Reshaping a minibinder against a cupin protein

The starting design is an 87-residue minibinder that lays two helices across a mostly loop-built surface of its target, a cupin domain-containing protein from Pseudomonadota. Every structure and every effect on binding here comes from a computer prediction, with nothing measured.

The target: MSDPNIGQERPSSDFAVSSRKIVAEGKDVQVKEFLLGPGEEVPWHHHTEVFDVFYCLEGRLHVQCAEVWSGEARATVELGVGQSLKLEPGTAHRPFNPSARERCRFLLVQGIGEYDWIRYEPRTRSD

The starting binder: GKKKYSKYSKKTKAAWANFFKAMKELKKRYRKVKKSGLSPEEKKKELKRLRRMLNVAEKYFADKFKNKKDKATFARVIKSARKLLNQ

A model of the two together, with the target as the first chain:
């Protein structure tokens, strides 16, 4: 079977979070605000052109990361209020709310270029 | 001695393995798109996505090969892959 991490684009609406809304939008850049309830996540994915900037506004946001082309996992990045993380194409990621009790709110600045959303499956030893 | 060269060669070997795996997968996906029952519009979209994937791979691997010979080989393989994906 072909490597699914190079595979088909998947709609970004294919997952549930407490809320997401567009705060500002330019020609090929968008700012969205996400609210993640306890334990909620944006599933593992990557982009082929747009970058992501996560900027934590409330609570804590953890971002798991992996290199798409090698499968190498990176240390989870932990963002508190006022902290941010920029990810370029080629780094798959899973932003999630680590709290069992508190909500997490963050901005996502996303652009420049063609938008896509490609599901990423973390590597296992069996492969 | 060879110890110093061996250290760089092991990292370089891993980079080459990952690079050729990536190129092989992109070419496999290209053939699958070409053979698919997708509409002409959908095929065009999928091919553009594969070309973007190639751009990402080129950027990721560009700094993995340090000597002149390896850089030349890398460039030739990228050029070949891009030629295929543009057909």
């Amino acid at each position: 079977m072909s490597d699914p991490n190079i595979g088909q684009e998947r709609p970004s609406s294919d997952f549930a979070v407490s809320s997401r809304k567009i705060v500002a939008e330019g020609k090929d850049v968008q700012v969205k605000e996400f609210l993640l309830g306890p334990g909620e996540e944006v599933p593992w994915h990557h982009h082929t052109e747009v970058f992501d900037v996560f900027y934590c506004l409330e609570g804590r946001l953890h971002v798991q990361c992996a290199e798409v082309w090698s499968g190498e996992a990176r240390a989870t990045v932990e963002l508190g209020v006022g902290q941010s993380l920029k990810l370029e194409p080629g780094t798959a990621h899973r932003p999630f709310n680590p709290s069992a009790r508190e909500r997490c709110r963050f901005l996502l600045v996303q652009g420049i270029g063609e938008y896509d959303w490609i599901r990423y499956e973390p590597r296992t030893r069996s492969d | 001695g060879k110890k110093k060269y061996s250290k760089y060669s092991k990292k370089t070997k891993a980079a080459w393995a990952n690079f050729f795996k990536a190129m092989k997968e992109l070419k496999k996906r290209y053939r699958k798109v070409k053979k698919s029952g997708l509409s002409p519009e959908e095929k065009k979209k999928e091919l553009k996505r594969l070309r973007r994937m190639l751009n990402v791979a080129e950027k990721y691997f560009a700094d993995k090969f340090k000597n002149k010979k390896d850089k030349a080989t890398f460039a030739r393989v990228i050029k070949s892959a891009r030629k295929l994906l543009n057909q």

The target's Trp69 is surrounded by the binder's Ala22 and Leu26 from the first helix and Met53, Ala57, Tyr60 and Phe61 from the second. Nearby, binder Arg29 and Arg49 hydrogen-bond to the backbone of the target's N-terminal loop, and binder Arg52 forms a salt bridge with target Asp116. Each variant makes one or more swaps in the parent, the best binder so far.

The first variant, K21R, comes out ahead in the prediction and becomes the parent. Lysine and arginine at this first-helix position both put a positive charge near the target's Arg123, so the contacts do not explain the gain.

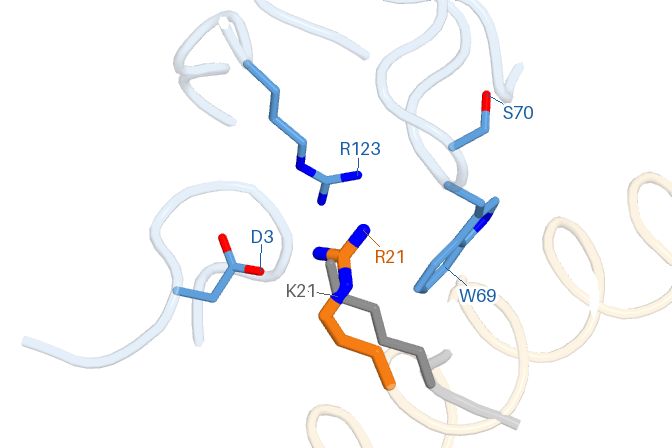
K21R, with the old side chain in gray, the new one in orange, and target Asp3, Trp69, Ser70 and Arg123 in blue. Dashes in these pictures mark polar contacts in a single prediction; only those that persist from model to model count as bonds in the text.

With R21Y/K32A/R49E/F61K, computed binding goes down sharply, and the swaps are dropped. The model cannot place this binder reliably. In the parent, Lys32 and Arg49 hydrogen-bond to target Ser2 and Gly7, while Phe61 rests on target Trp69. Removing those donors or putting a charge beside the tryptophan could each be costly, but their effects cannot be separated.

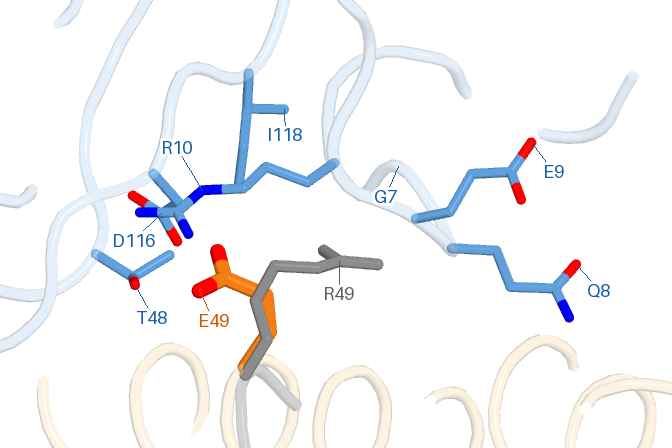
R49E, with the variant overlaid on the parent's pose, near target Gly7, Glu9, Arg10 and Asp116.

V33D/S36F/R49Y/V56F underperforms badly in silico, leaving the parent in place. On the second helix, Tyr49 trades the bond to target Gly7 for contact with Ile118, and Phe56 adds target Trp69 and Gly90 to valine's partners, Thr48 and Pro89. Binder Tyr60 loses a hydrogen bond to target Ser70, while positions 33 and 36 stay off the interface. The added aromatic surface may not repay the lost bonds, though no single swap can be blamed.

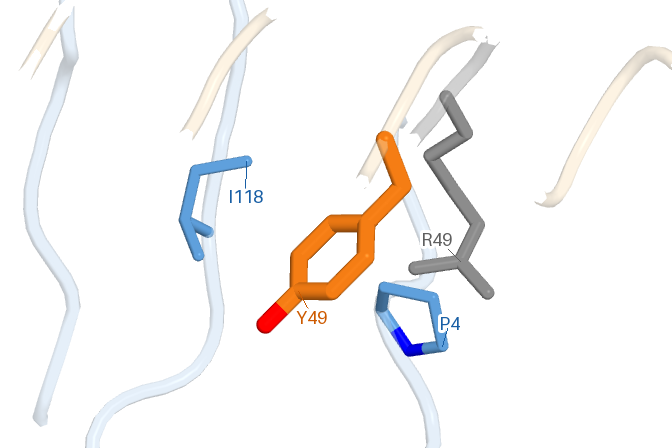
R49Y, with the parent overlaid on the new pose, beside target Pro4 and Ile118.

K35N/P40K/R49Q/M53L is predicted to be helpful, and all four swaps carry forward. Binder Gln49 hydrogen-bonds to target Asp116 in place of arginine's bond to Gly7. Leu53 keeps methionine's target neighbors, Ile6, Thr48 and Trp69, and positions 35 and 40 make no lasting contact. Target Trp69 gains binder Val56 and loses Leu26, and binder Tyr60 gives up its bond to target Ser70. The new polar pairing or the less flexible leucine might help, but this variant cannot say which.

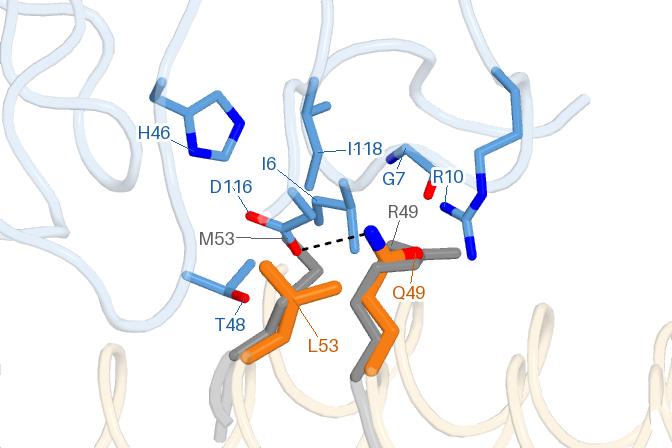
R49Q and M53L among target Ile6, Gly7, Thr48, Asp116 and Ile118.

K13R leaves computed binding essentially level and is not kept. Neither side chain at this first-helix position holds on to the target, and the charge is unchanged.

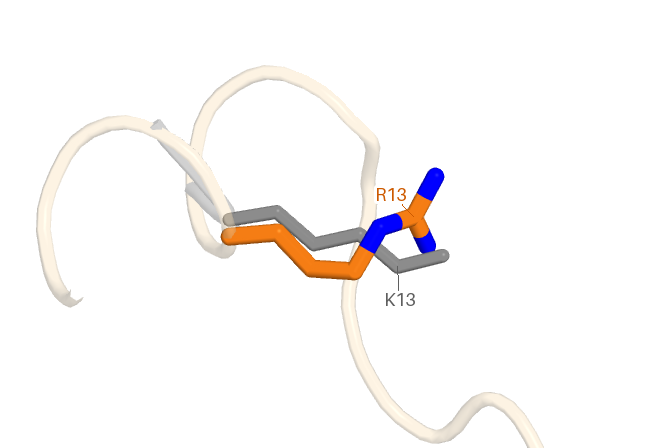
K13R, with no target residue close enough to draw.

V56L outperforms the parent in silico and takes its place. Like valine, leucine at this second-helix site lies against target Thr48, Trp69 and Pro89, but its extra carbon may fill the space more snugly. Its neighbors adjust too: binder Arg52 gains a salt bridge to target Glu114, and Leu53 reaches target Ile118, although Asn18 leaves target Ser70.

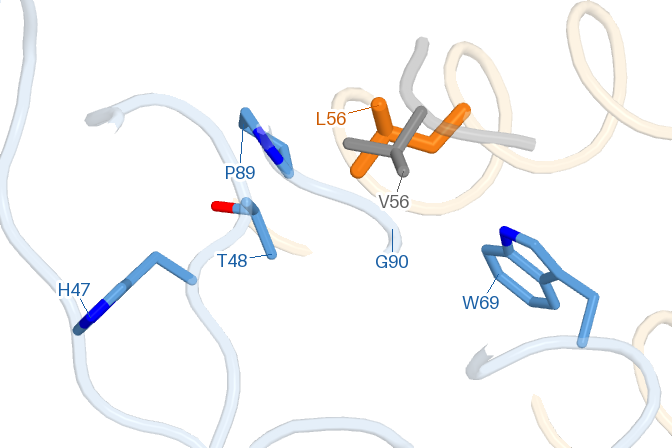
V56L beside target Thr48, Trp69 and Pro89.

F61L comes out behind in the prediction, so phenylalanine stays. Leucine still meets target Trp69 and adds Ser70, and the first helix picks up hydrogen bonds to the target backbone. However, binder Gln49 and Tyr60 slip off target Ile118 and Glu67, respectively. A flat aromatic ring probably seats the second helix against the tryptophan better than a branched chain does.

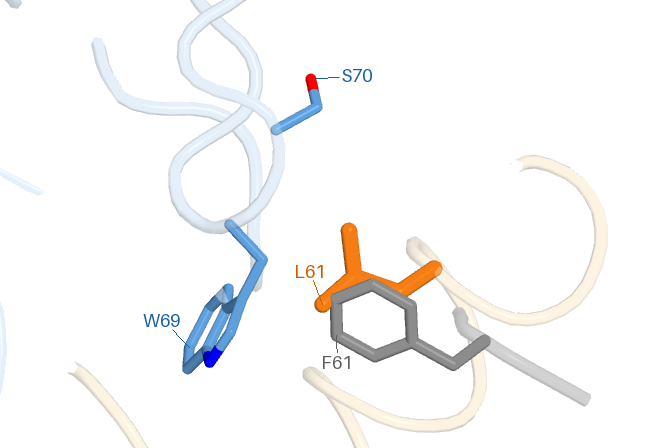
F61L next to target Trp69 and Ser70.

L53V is predicted to be very harmful and is discarded. The parent's Leu53 spans target Thr48, Trp69 and Ile118, whereas valine reaches only Trp69. The binder shifts, with Gln49, Leu56 and Tyr60 parting from target Ile118, Thr48 and Glu67 in turn. Valine is hydrophobic too, but it seems too short to hold this helix in position.

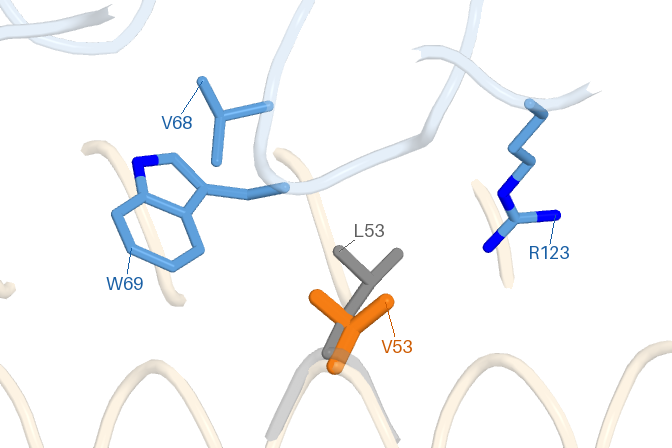
L53V, with the parent overlaid on the new pose, near target Val68, Trp69 and Arg123.

For A22I/L26Q/R29Q/K48R, computed binding falls a long way, and the parent stands. On the first helix, Ile22 adds contact with target Ile6, Gln26 loses it, and Gln29 touches target Gly7 without arginine's backbone hydrogen bond. Binder Arg48 preserves the salt bridge to target Glu114 and Arg52 gains one to target Glu49, but Leu53 leaves target Trp69. A looser hold on the N-terminal loop and the tryptophan is a plausible joint cause.

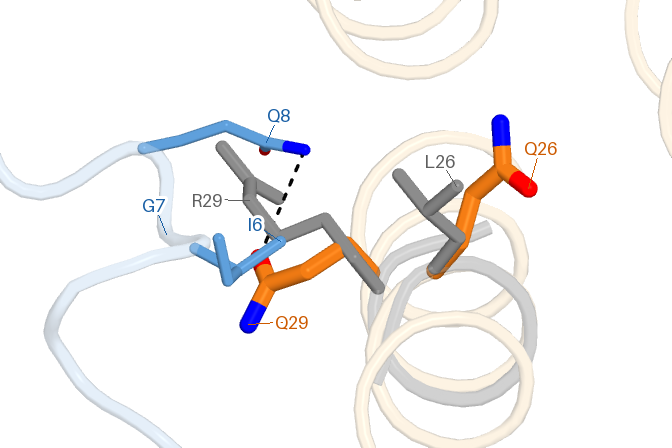
R29Q and L26Q alongside target Ile6, Gly7 and Gln8.

L53M, which restores the starting residue, lands far behind in the prediction, so leucine remains. Methionine keeps target Thr48 and Trp69 but exchanges Ile118 for Ile6 and His46. Its longer, more flexible chain apparently fits less well. This isolates leucine's value in the present parent and suggests that M53L contributed to the earlier group's gain.

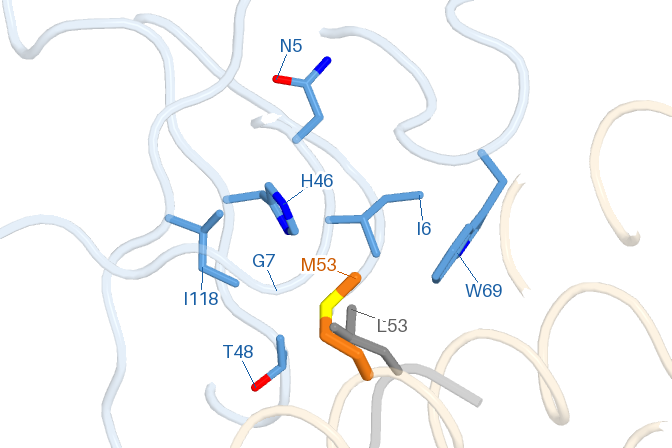
L53M surrounded by target Ile6, His46, Thr48, Trp69 and Ile118.

A14K is predicted to be harmless but no improvement, and it is not adopted. Position 14 on the first helix has no stable target partner before or after. A hydrogen bond appears between binder Asn18 and target Arg123, with no evident benefit.

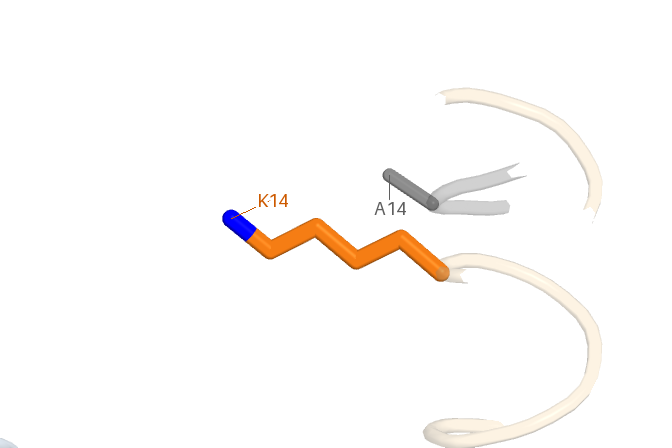
A14K, with no target residue within drawing distance.

R29A/E46M/L53H/L56Y underperforms by a wide margin in silico and is set aside. No dependable placement emerges, so only the old contacts can be read. Binder Glu46 has no regular partner, but Arg29 bonds to target Gly7, and both leucines lie against target Thr48 and Trp69. Losing that bond while introducing bulkier, more polar rings may be more than the site tolerates.

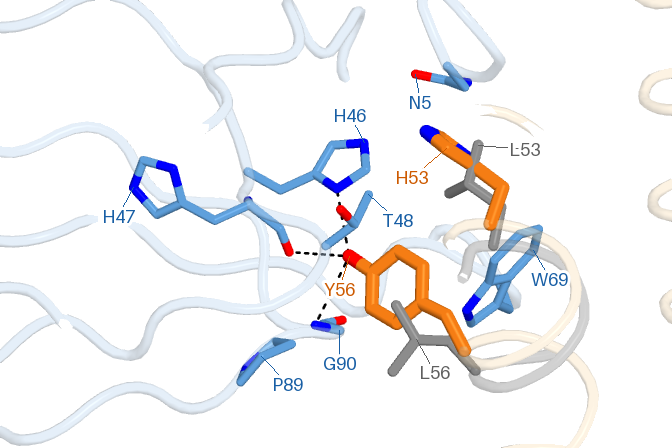
L56Y and L53H with target His46, Thr48, Trp69 and Pro89.

With L53Q, computed binding drops steeply, and the parent is unchanged. Glutamine keeps target Ile118 but lets go of Thr48 and Trp69, and binder Gln49 loses its bond to target Asp116. Glutamine is close to leucine in size, so the likely trouble is a polar amide in a spot suited to hydrocarbon.

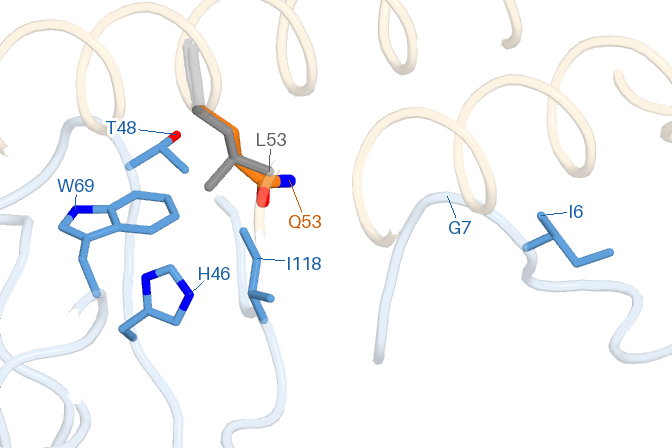
L53Q amid target Ile6, Thr48, Trp69 and Ile118.

A22T is predicted to be harmful, and alanine is retained. Threonine at this first-helix position keeps the contact with target Trp69 and adds Ile6, so no missing contact explains the result. Its hydroxyl may sit poorly between hydrophobic groups, and its branching near the backbone generally suits a helix less well.

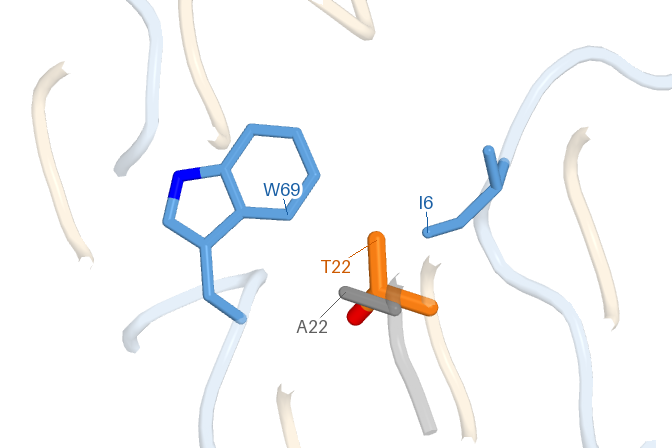
A22T beside target Ile6 and Trp69.

R29A comes out far behind the parent in the prediction and goes no further. Alanine cannot supply arginine's hydrogen bond to the backbone of target Gly7, and the binder adopts a different pose, with Ala29 against target Ser70. The long arginine appears to tether the first helix to the N-terminal loop, which may also partly explain the two earlier groups that replace it.

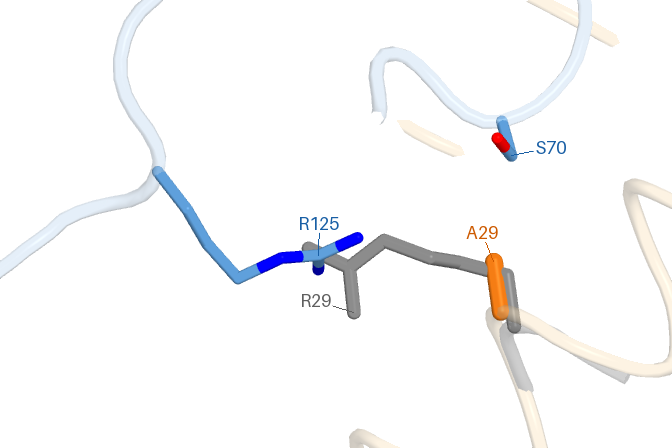
R29A, with the parent overlaid on the new pose, near target Ser70 and Arg125.

N18Q underperforms in silico and is not carried forward. The parent's Asn18, on the first helix, leans on target Trp69, while glutamine meets Ser70 instead. The amide is the same, so the extra length probably carries it away from the more useful partner.

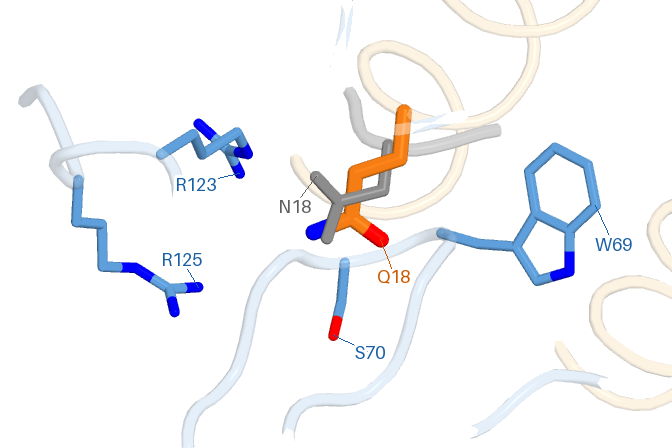
N18Q with target Trp69, Ser70, Arg123 and Arg125.

R52Q sends computed binding down, so arginine stays. From the second helix, Arg52 hydrogen-bonds to target Thr48, lies along Thr48 and Glu49, and forms salt bridges with Glu114 and Asp116. Glutamine only grazes target Thr48 and Glu49. This acidic patch seems to call for both reach and positive charge.

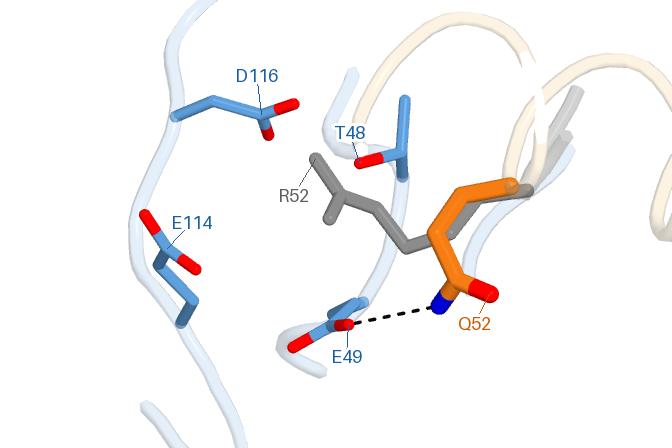
R52Q facing target Thr48, Glu49, Glu114 and Asp116.

L53F is predicted to be strongly harmful and is rejected. Like methionine, phenylalanine touches target Ile6, His46, Thr48 and Trp69 but misses Ile118. Next door, binder Arg52 loses its packing against target Thr48 and its salt bridge to Glu114, suggesting that the ring's bulk disturbs the local fit.

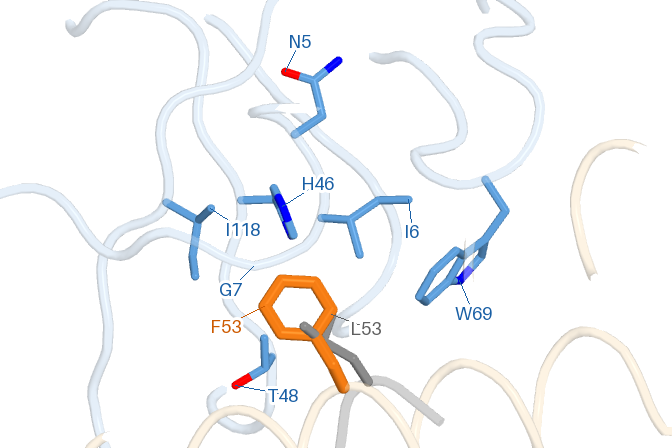
L53F among target Ile6, His46, Thr48, Trp69 and Ile118.

F61W falls far short of the parent in silico and is not kept. The model finds no convincing arrangement for the complex. The parent's Phe61 lies against target Trp69, and since leucine also does worse here, the position may need an aromatic ring of just that size.

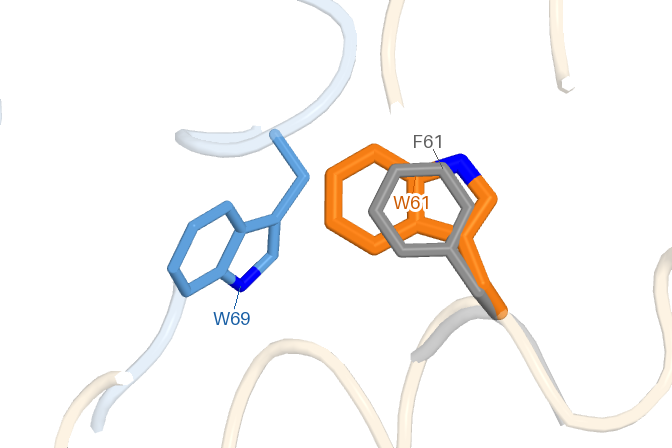
F61W, with the variant overlaid on the parent's pose, beside target Trp69.

The best design overall is the parent that emerges from V56L, carrying K21R/K35N/P40K/R49Q/M53L/V56L. It comes out far ahead of the start in the prediction, and its interface is modelled with confidence.

The final binder: GKKKYSKYSKKTKAAWANFFRAMKELKKRYRKVKNSGLSKEEKKKELKQLRRLLNLAEKYFADKFKNKKDKATFARVIKSARKLLNQ

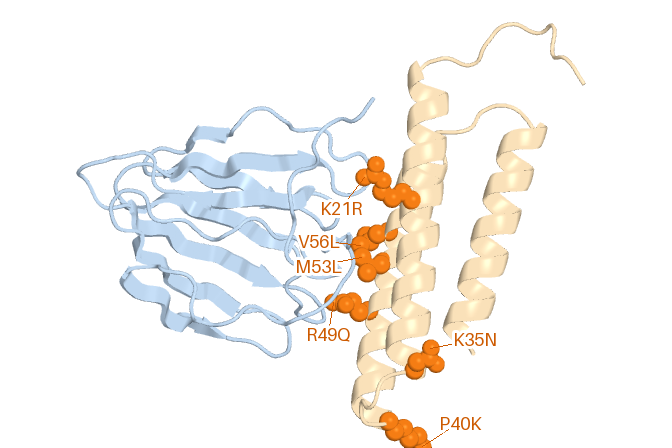
The whole final complex, with the target in pale blue, the binder in pale orange, and side chains that differ from the start as orange spheres.

The predictions favor a closely fitted, largely hydrophobic surface around target Trp69 and Thr48. Binder position 53 does best with leucine, the only residue tried that spans target Thr48, Trp69 and Ile118. Leucine is also preferred to valine at 56, and phenylalanine to leucine or tryptophan at 61. A small Ala22 and a short Asn18 help enclose the tryptophan, along with the untested Ala57 and Tyr60.

Around that center, the predictions favor polar side chains that reach specific partners: binder Arg29 for the backbone of target Gly7, and binder Arg52 for target Glu114 and Asp116. Binder Gln49 also bonds to Asp116, though its contribution is never isolated, and Arg21 is preferred to lysine for no visible reason. Swaps at 13 and 14, away from the target, offer little. The things to avoid are shortening the arginines at 29 and 52, putting polar groups into the hydrophobic center, and adding bulk simply to touch more of the target.